Substitutions in a minibinder against a PDDEXK-like domain protein

The target was the putative exodeoxyribonuclease 8 PDDEXK-like domain-containing protein from Planctomycetota.

Target sequence: MRIDYFSPASGGGIVDLKTCDDLTYFEADARRYGYAHQLAFYRAVLAVARGGELFPVHLIAIEKKPPFRCGVWRFHDDALASAQRENEAAIARLRECQSRDQWPSGYEEARVFDFI

Starting binder, 92 residues: SKEERKMLKDLSKWEKFLEKALKKEKDPDNRFIYRHLINNIKDLKEVIENFLASGEDDKEFKELLKYLHDAIKENIKLFVEFVKKQKKAASQ

Predicted structure:
Amino acid sequence: MRIDYFSPASGGGIVDLKTCDDLTYFEADARRYGYAHQLAFYRAVLAVARGGELFPVHLIAIEKKPPFRCGVWRFHDDALASAQRENEAAIARLRECQSRDQWPSGYEEARVFDFI
Amino acid sequence: SKEERKMLKDLSKWEKFLEKALKKEKDPDNRFIYRHLINNIKDLKEVIENFLASGEDDKEFKELLKYLHDAIKENIKLFVEFVKKQKKAASQ
Repeated sequence: MRIDYFSPASGGGIVDLKTCDDLTYFEADARRYGYAHQLAFYRAVLAVARGGELFPVHLIAIEKKPPFRCGVWRFHDDALASAQRENEAAIARLRECQSRDQWPSGYEEARVFDFI
Repeated sequence: SKEERKMLKDLSKWEKFLEKALKKEKDPDNRFIYRHLINNIKDLKEVIENFLASGEDDKEFKELLKYLHDAIKENIKLFVEFVKKQKKAASQ
């Protein structure tokens, strides 16, 4: 295991841990499962507690068994900001549909619920 | 080793605390974050348990486990602080 590219976020950063059977496929899985949107939401919630300060976010993936291969990713601030704008837009569309008791397109719901 | 077993003890204590807090929490966004933190704890416990069972003595990996243990502790503190402030603001 190599640790020289590990970037600790101790002292106010967000560190998220995921486990997997085989790290080889992890980046593709992370994109498919929307981890950026989940972590952007979590970061936004915590920023409220700190007067709007946005924390750096690291994702660490570790294999559950030997050799315990691991990978560390830092999310780019622009990627998290874009994901959060998408989160907020989806929530706003859902609220608009609920307030009108109308569902004009019928598919915006799915995007919001994948996050939550 | 003794340090890894200590970490498991800490993680179990924090897991129990968060599960109790989750039972009382009604805000679905807060419930999501509680579940997220609990899952992080469960995952780290599994990795530590498997590491102990493997018999490996990888010094760098032990340092990673300690770092994750400390990072999870800090993330719990941040979220508990947030929930306290949120509830205080709601009661004014």

All structures and binding effects described here come from computation alone, not from measurement.

Round 1. L78I+E81V changed the binder's third helix, where Leu78 lay against the target's Gly12, Leu46 and Phe55, and Glu81 had no lasting contact. As a result of the pair, predicted affinity was neither gained nor lost, and the starting design remained the baseline. Ile78 kept Leu46 and Phe55 but gave up Gly12, while Val81 found no partner. Either aliphatic shape apparently suited the greasy patch facing position 78.

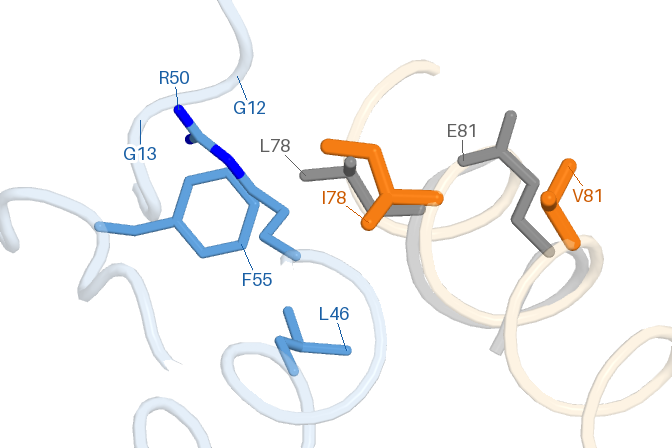
L78I+E81V near the target's Gly12, Leu46 and Phe55, with old side chains gray, new ones orange and target residues blue. Only one of the repeated predictions is pictured each time, with dashes for its possible hydrogen bonds; only those that persist from model to model count as bonds in the text.

Round 2. In E46R+F82Y, the binder's Glu46 had only grazed the target's Lys64, while Phe82 rested on Val45, Val48 and Ala49 of a target helix. With both introduced, modelled binding stayed about the same, and neither was kept. Arg46 made no regular contact, and Tyr82 held both valines but not Ala49. The retained aromatic ring probably preserved most of the nonpolar packing.

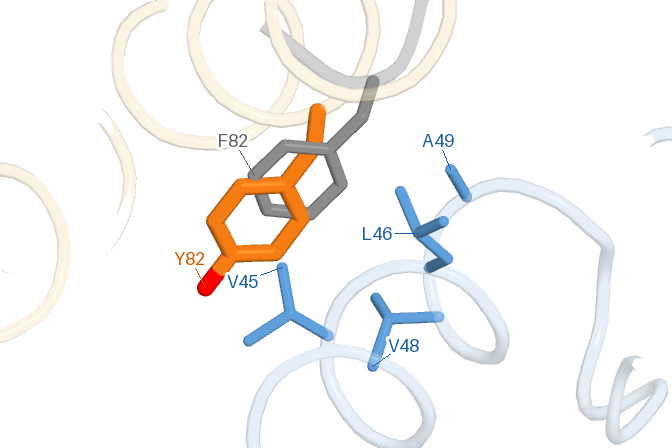
F82Y beside the target's Val45, Val48 and Ala49.

Round 3. D29A+N75Q replaced the second helix's Asp29, which touched the target's Phe41, and the third helix's Asn75, which hydrogen-bonded to the backbone of target Gly13 and Val15. The variant was predicted to be a better binder and became the baseline. Ala29 met both Phe41 and Phe113. Gln75 kept the Val15 bond, lost the Gly13 bond and reached Tyr42 and Leu46. Elsewhere, the binder's Leu78 gained the target's Ala49 and Arg50, although its His36 stopped hydrogen-bonding to Asp16. Removing a charge beside aromatic rings may have helped, as may a longer amide bridging strand and helix, but the two effects could not be separated.

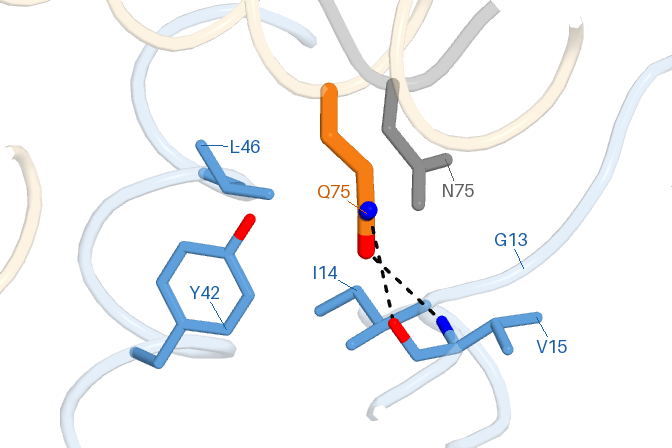
N75Q among the target's Gly13, Val15, Tyr42 and Leu46.

Round 4. K85I altered the far end of the third helix, where Lys85 now only brushed the target's Val48 and Ala49. This variant was computed to bind more tightly than the baseline and took its place. Ile85 settled against Val48. An uncharged, nonpolar side chain probably suited this hydrophobic edge better than lysine did.

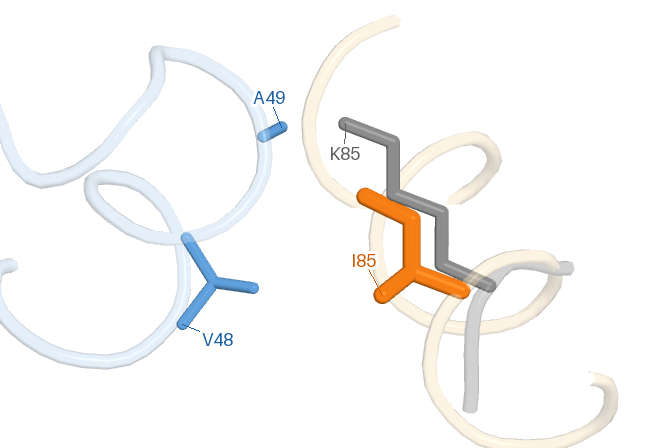
K85I next to the target's Val48 and Ala49.

Round 5. H36P+E56A replaced the second helix's His36, which leaned on the target's Asp16 and Tyr42, and the loop residue Glu56, which touched target Phe68. For this variant, predicted binding deteriorated sharply, and it was discarded. Pro36 only skimmed Gln38, Ala56 had no partner, and the binder's Gln75 lost Tyr42, although its Leu37 picked that residue up. Proline lacks the backbone NH needed for helical hydrogen bonding, making it the likelier cause, though it was not tested alone.

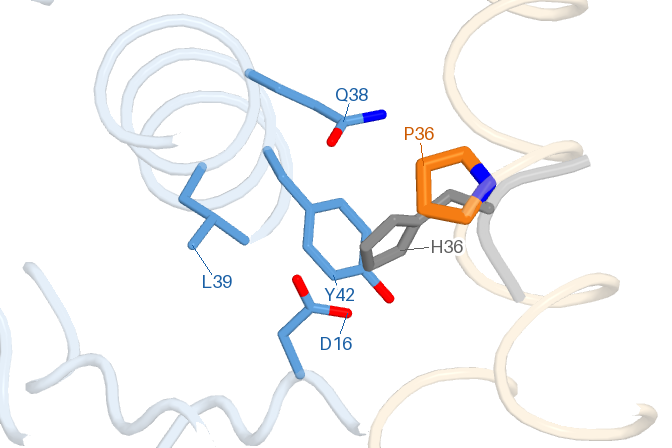
H36P with the target's Asp16, Gln38 and Tyr42.

Round 6. N40Q lengthened a second-helix amide that hydrogen-bonded to the target's Asp16 and to the backbone of Leu17, while also resting against Leu17. In this binder, the substitution did not appreciably alter predicted binding and was not kept. Gln40 preserved both bonds, so the amide seemed to matter more than its reach. A new salt bridge between the binder's Glu74 and the target's Arg50 brought no evident net benefit.

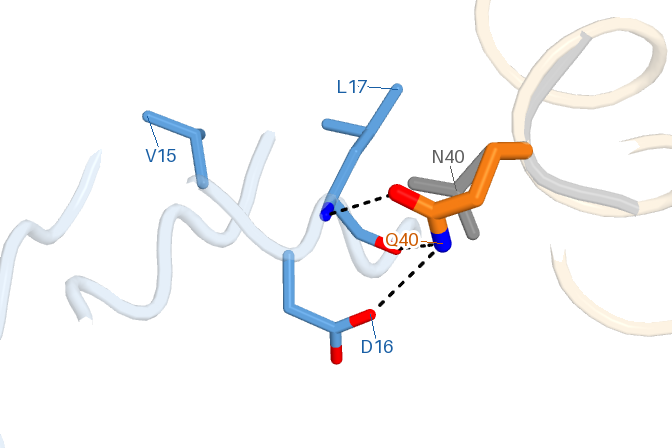
N40Q facing the target's Val15, Asp16 and Leu17.

Round 7. V47L+E74W changed the second helix's Val47, which touched the target's Ile62, and the third helix's Glu74, which was at the edge of contact with target Arg50. As a result of the pair, predicted affinity was gained, and this became the baseline. Leu47 spread across Leu17, Thr19, Ile62 and Lys64, while Trp74 covered Gly11, Gly13, Ile14 and Phe55. Glycines leave backbone exposed, which can offer a flat seat for an indole ring. The added burial probably outweighed contacts lost around the target's Phe68 and Cys70, although neither substitution could be credited alone.

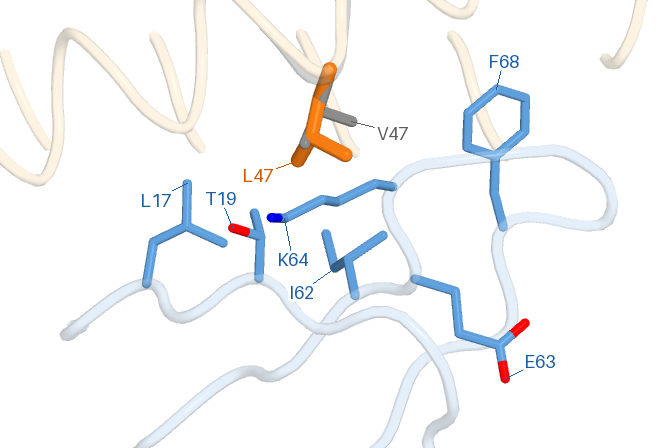
V47L amid the target's Leu17, Thr19, Ile62 and Lys64.

Round 8. A71F put a ring in place of the third helix's Ala71, which lightly touched the target's Val15. With it introduced, modelled binding weakened, so Ala71 stayed. Phe71 reached Phe6, Ser7, Pro8, Gly13 and Val15, but the binder's Tyr67 lost Phe6 and Pro8 while gaining Ile3, and its Trp74 lost Ile14. The ring seemed to crowd out neighbours that already fitted well, a reminder that a residue's own contacts tell only part of the story.

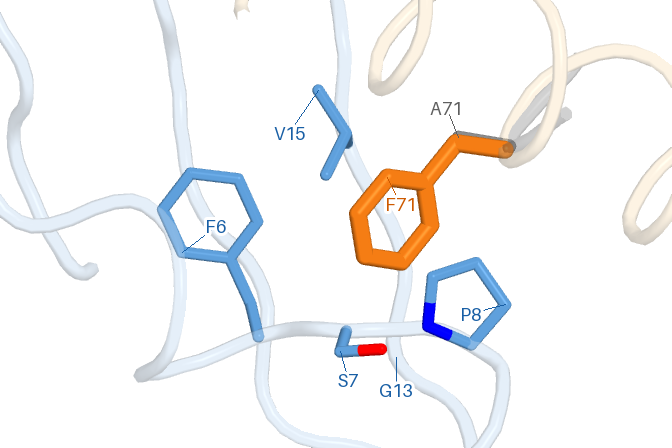
A71F against the target's Phe6, Ser7, Pro8, Gly13 and Val15.

Round 9. P28K+F32M changed the start of the second helix, where Pro28 met the target's Phe113 and Phe32 met its Gln38 and Phe41. The variant was predicted to be on par with the baseline and was set aside. Lys28 made only glancing contact with Phe113, and Met32 kept Phe41 while exchanging Gln38 for Ile116. This end of the interface appeared to accept more than one arrangement.

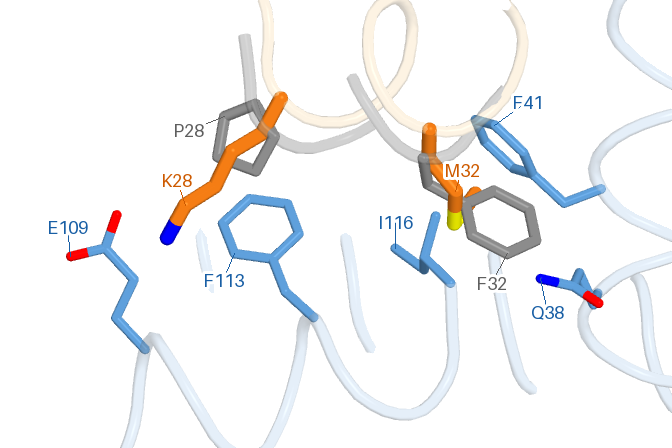
P28K+F32M near the target's Gln38, Phe41, Phe113 and Ile116.

Round 10. F51W enlarged a second-helix ring that lay against Phe68 in a target loop. The variant was computed to bind about as tightly as the baseline, which stood. Trp51 still touched only Phe68, and nearby contacts were reshuffled. The larger ring apparently found little more to cover.

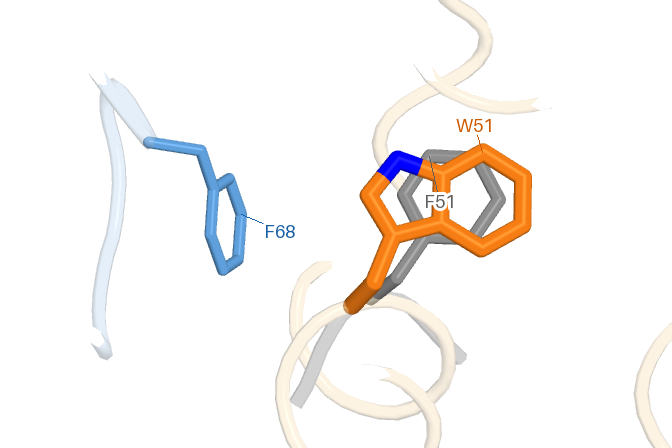
F51W alongside the target's Phe68.

Round 11. D43N+I85V replaced the binder's Asp43, which sat on the target strand at Leu17 and Thr19, and Ile85, which touched target Val48. For this variant, predicted binding persisted essentially unchanged, and it was not adopted. Asn43 added a hydrogen bond to the Leu17 backbone, whereas Val85 no longer reached Val48. A gain and a loss may have cancelled, or round 4 may have owed more to removing lysine than to touching Val48.

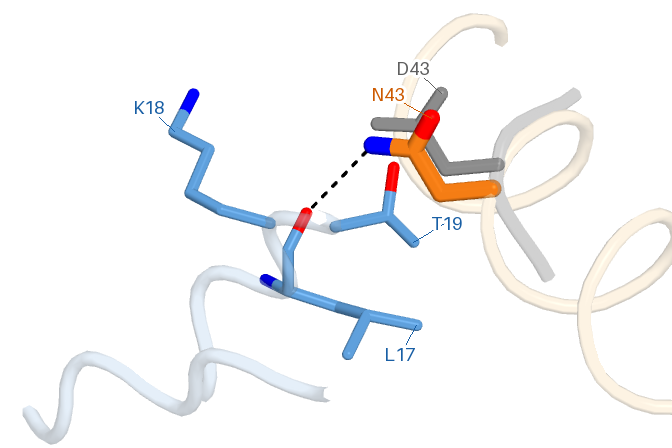
D43N over the target's Leu17, Lys18 and Thr19.

Round 12. E46D+D58E exchanged acidic residues at the binder's Glu46, which grazed the target's Lys64, and at Asp58, a loop residue with no regular partner. In this binder, the pair left predicted binding about where it was and was dropped. Neither new side chain engaged the target. Together with round 2, this suggested that position 46 contributed little, whatever its charge.

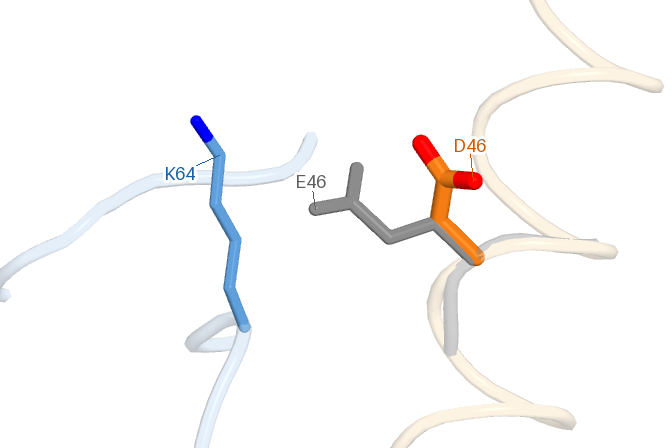
E46D near the target's Lys64.

Round 13. F61I+Q75I changed two third-helix residues. Phe61 touched the target's Ile62 and Phe68, while Gln75 lay against Ile14, Tyr42 and Leu46 and hydrogen-bonded to Tyr42 and the Val15 backbone. As a result of the pair, a great deal of predicted affinity was lost, and the baseline was retained. Ile61 kept only Phe68. Ile75 still met Ile14 and Tyr42, but lost Leu46 and could form neither hydrogen bond. The binder's Asn40 and Asp43 also stopped packing with the target's Leu17. Leaving polar groups unsatisfied and removing an aromatic ring were both plausible costs, and their shares were unresolved.

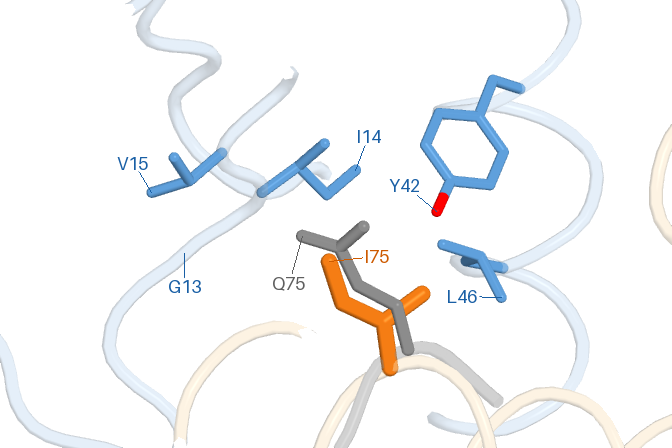
Q75I among the target's Ile14, Val15, Tyr42 and Leu46.

Round 14. F32D+E63K placed a charge at the binder's Phe32, which rested on the target's Gln38 and Phe41, and reversed the charge of Glu63, which had no lasting contact. With both introduced, modelled binding stayed about the same, and neither was carried forward. Asp32 touched Phe113 in place of the old partners, and Lys63 remained unengaged. The contacts did not explain why losing the ring cost so little, but position 32 evidently did not need to be hydrophobic.

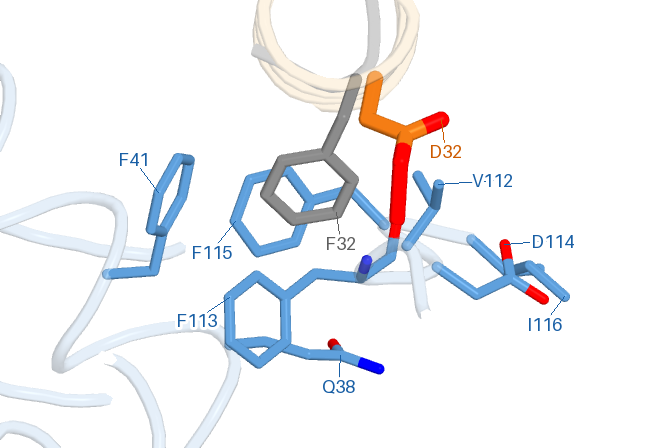
F32D with the target's Gln38, Phe41 and Phe113.

Round 15. A29M+F32L replaced the binder's Ala29, which met the target's Phe41 and Phe113, and Phe32, which met Gln38 and Phe41. The variant was expected to be on par with the baseline, which was left unchanged. Met29 kept both rings and added Ile91, while Leu32 shifted to Phe113 and Ile116. Small and long nonpolar residues both seemed acceptable at 29, with no clear reward for the extra reach.

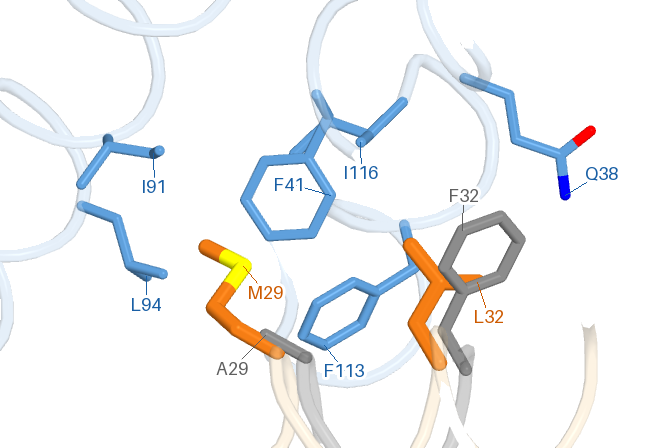
A29M+F32L near the target's Phe41, Ile91, Phe113 and Ile116.

Round 16. D58L+F61Y changed the binder's unengaged loop residue Asp58 and its Phe61, which lay on the target's Ile62 and Phe68. This variant was computed to bind about as tightly as the baseline and was not taken up. Tyr61 preserved both contacts, suggesting that either ring would serve. Leu58 reached Phe68, but the binder's Asn50 ceased to touch it, perhaps offsetting any gain.

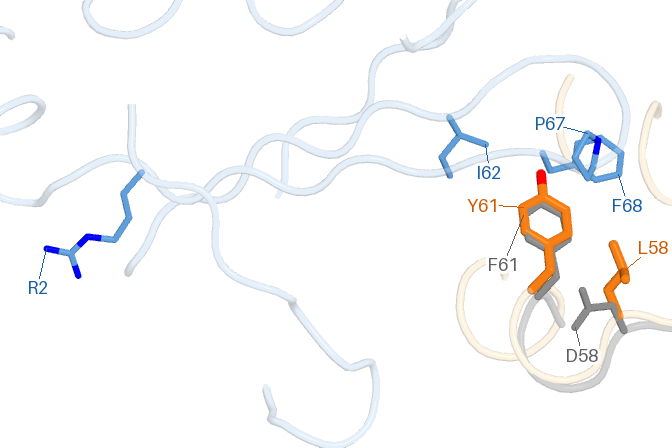
D58L+F61Y beside the target's Ile62 and Phe68.

The best design was the baseline established in round 7, carrying D29A+V47L+E74W+N75Q+K85I. It was predicted to bind far better than the starting design, and its interface was modelled with confidence.

Final binder: SKEERKMLKDLSKWEKFLEKALKKEKDPANRFIYRHLINNIKDLKELIENFLASGEDDKEFKELLKYLHDAIKWQIKLFVEFVKIQKKAASQ

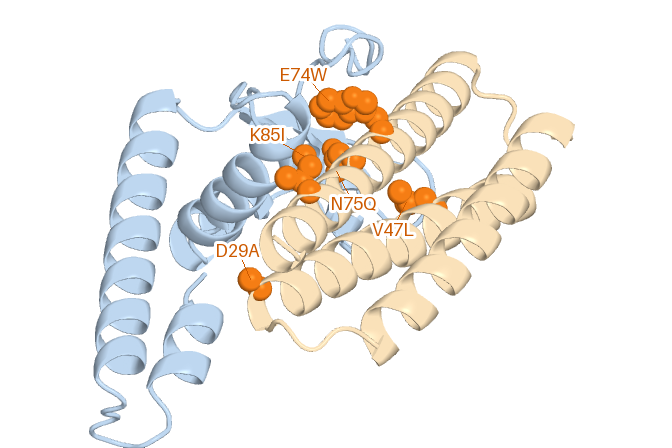
The whole final complex, with the target pale blue, the binder pale orange and side chains that differ from the start as orange spheres.

For this target, the predictions favored hydrophobic packing around a polar core. That core was the target strand from Ile14 to Thr19, read by amides on the binder: asparagine or glutamine at 40 for Asp16 and the Leu17 backbone, and glutamine at 75 for the Val15 backbone and Tyr42. Binder His36 lay alongside, against Asp16 and Tyr42.

Around this core, the favored binder had leucine at 47 over the target's Leu17 and Ile62, aromatic rings at 51 and 61 by Phe68, Tyr67 against Phe6 and Pro8, and tryptophan at 74 over the glycine-rich loop and Phe55. The target helix from Phe41 to Ala49 was best matched by nonpolar residues at binder positions 29 and 85, an aliphatic one at 78 and an aromatic one at 82. Several of these preferences came from paired substitutions and were correspondingly less certain. Binder positions 32, 46, 58 and 63 tolerated varied side chains.

The predictions argued against a bulky ring at binder position 71 and, with the same caution about pairs, against proline at 36 and against giving up the amide at 75 together with the ring at 61.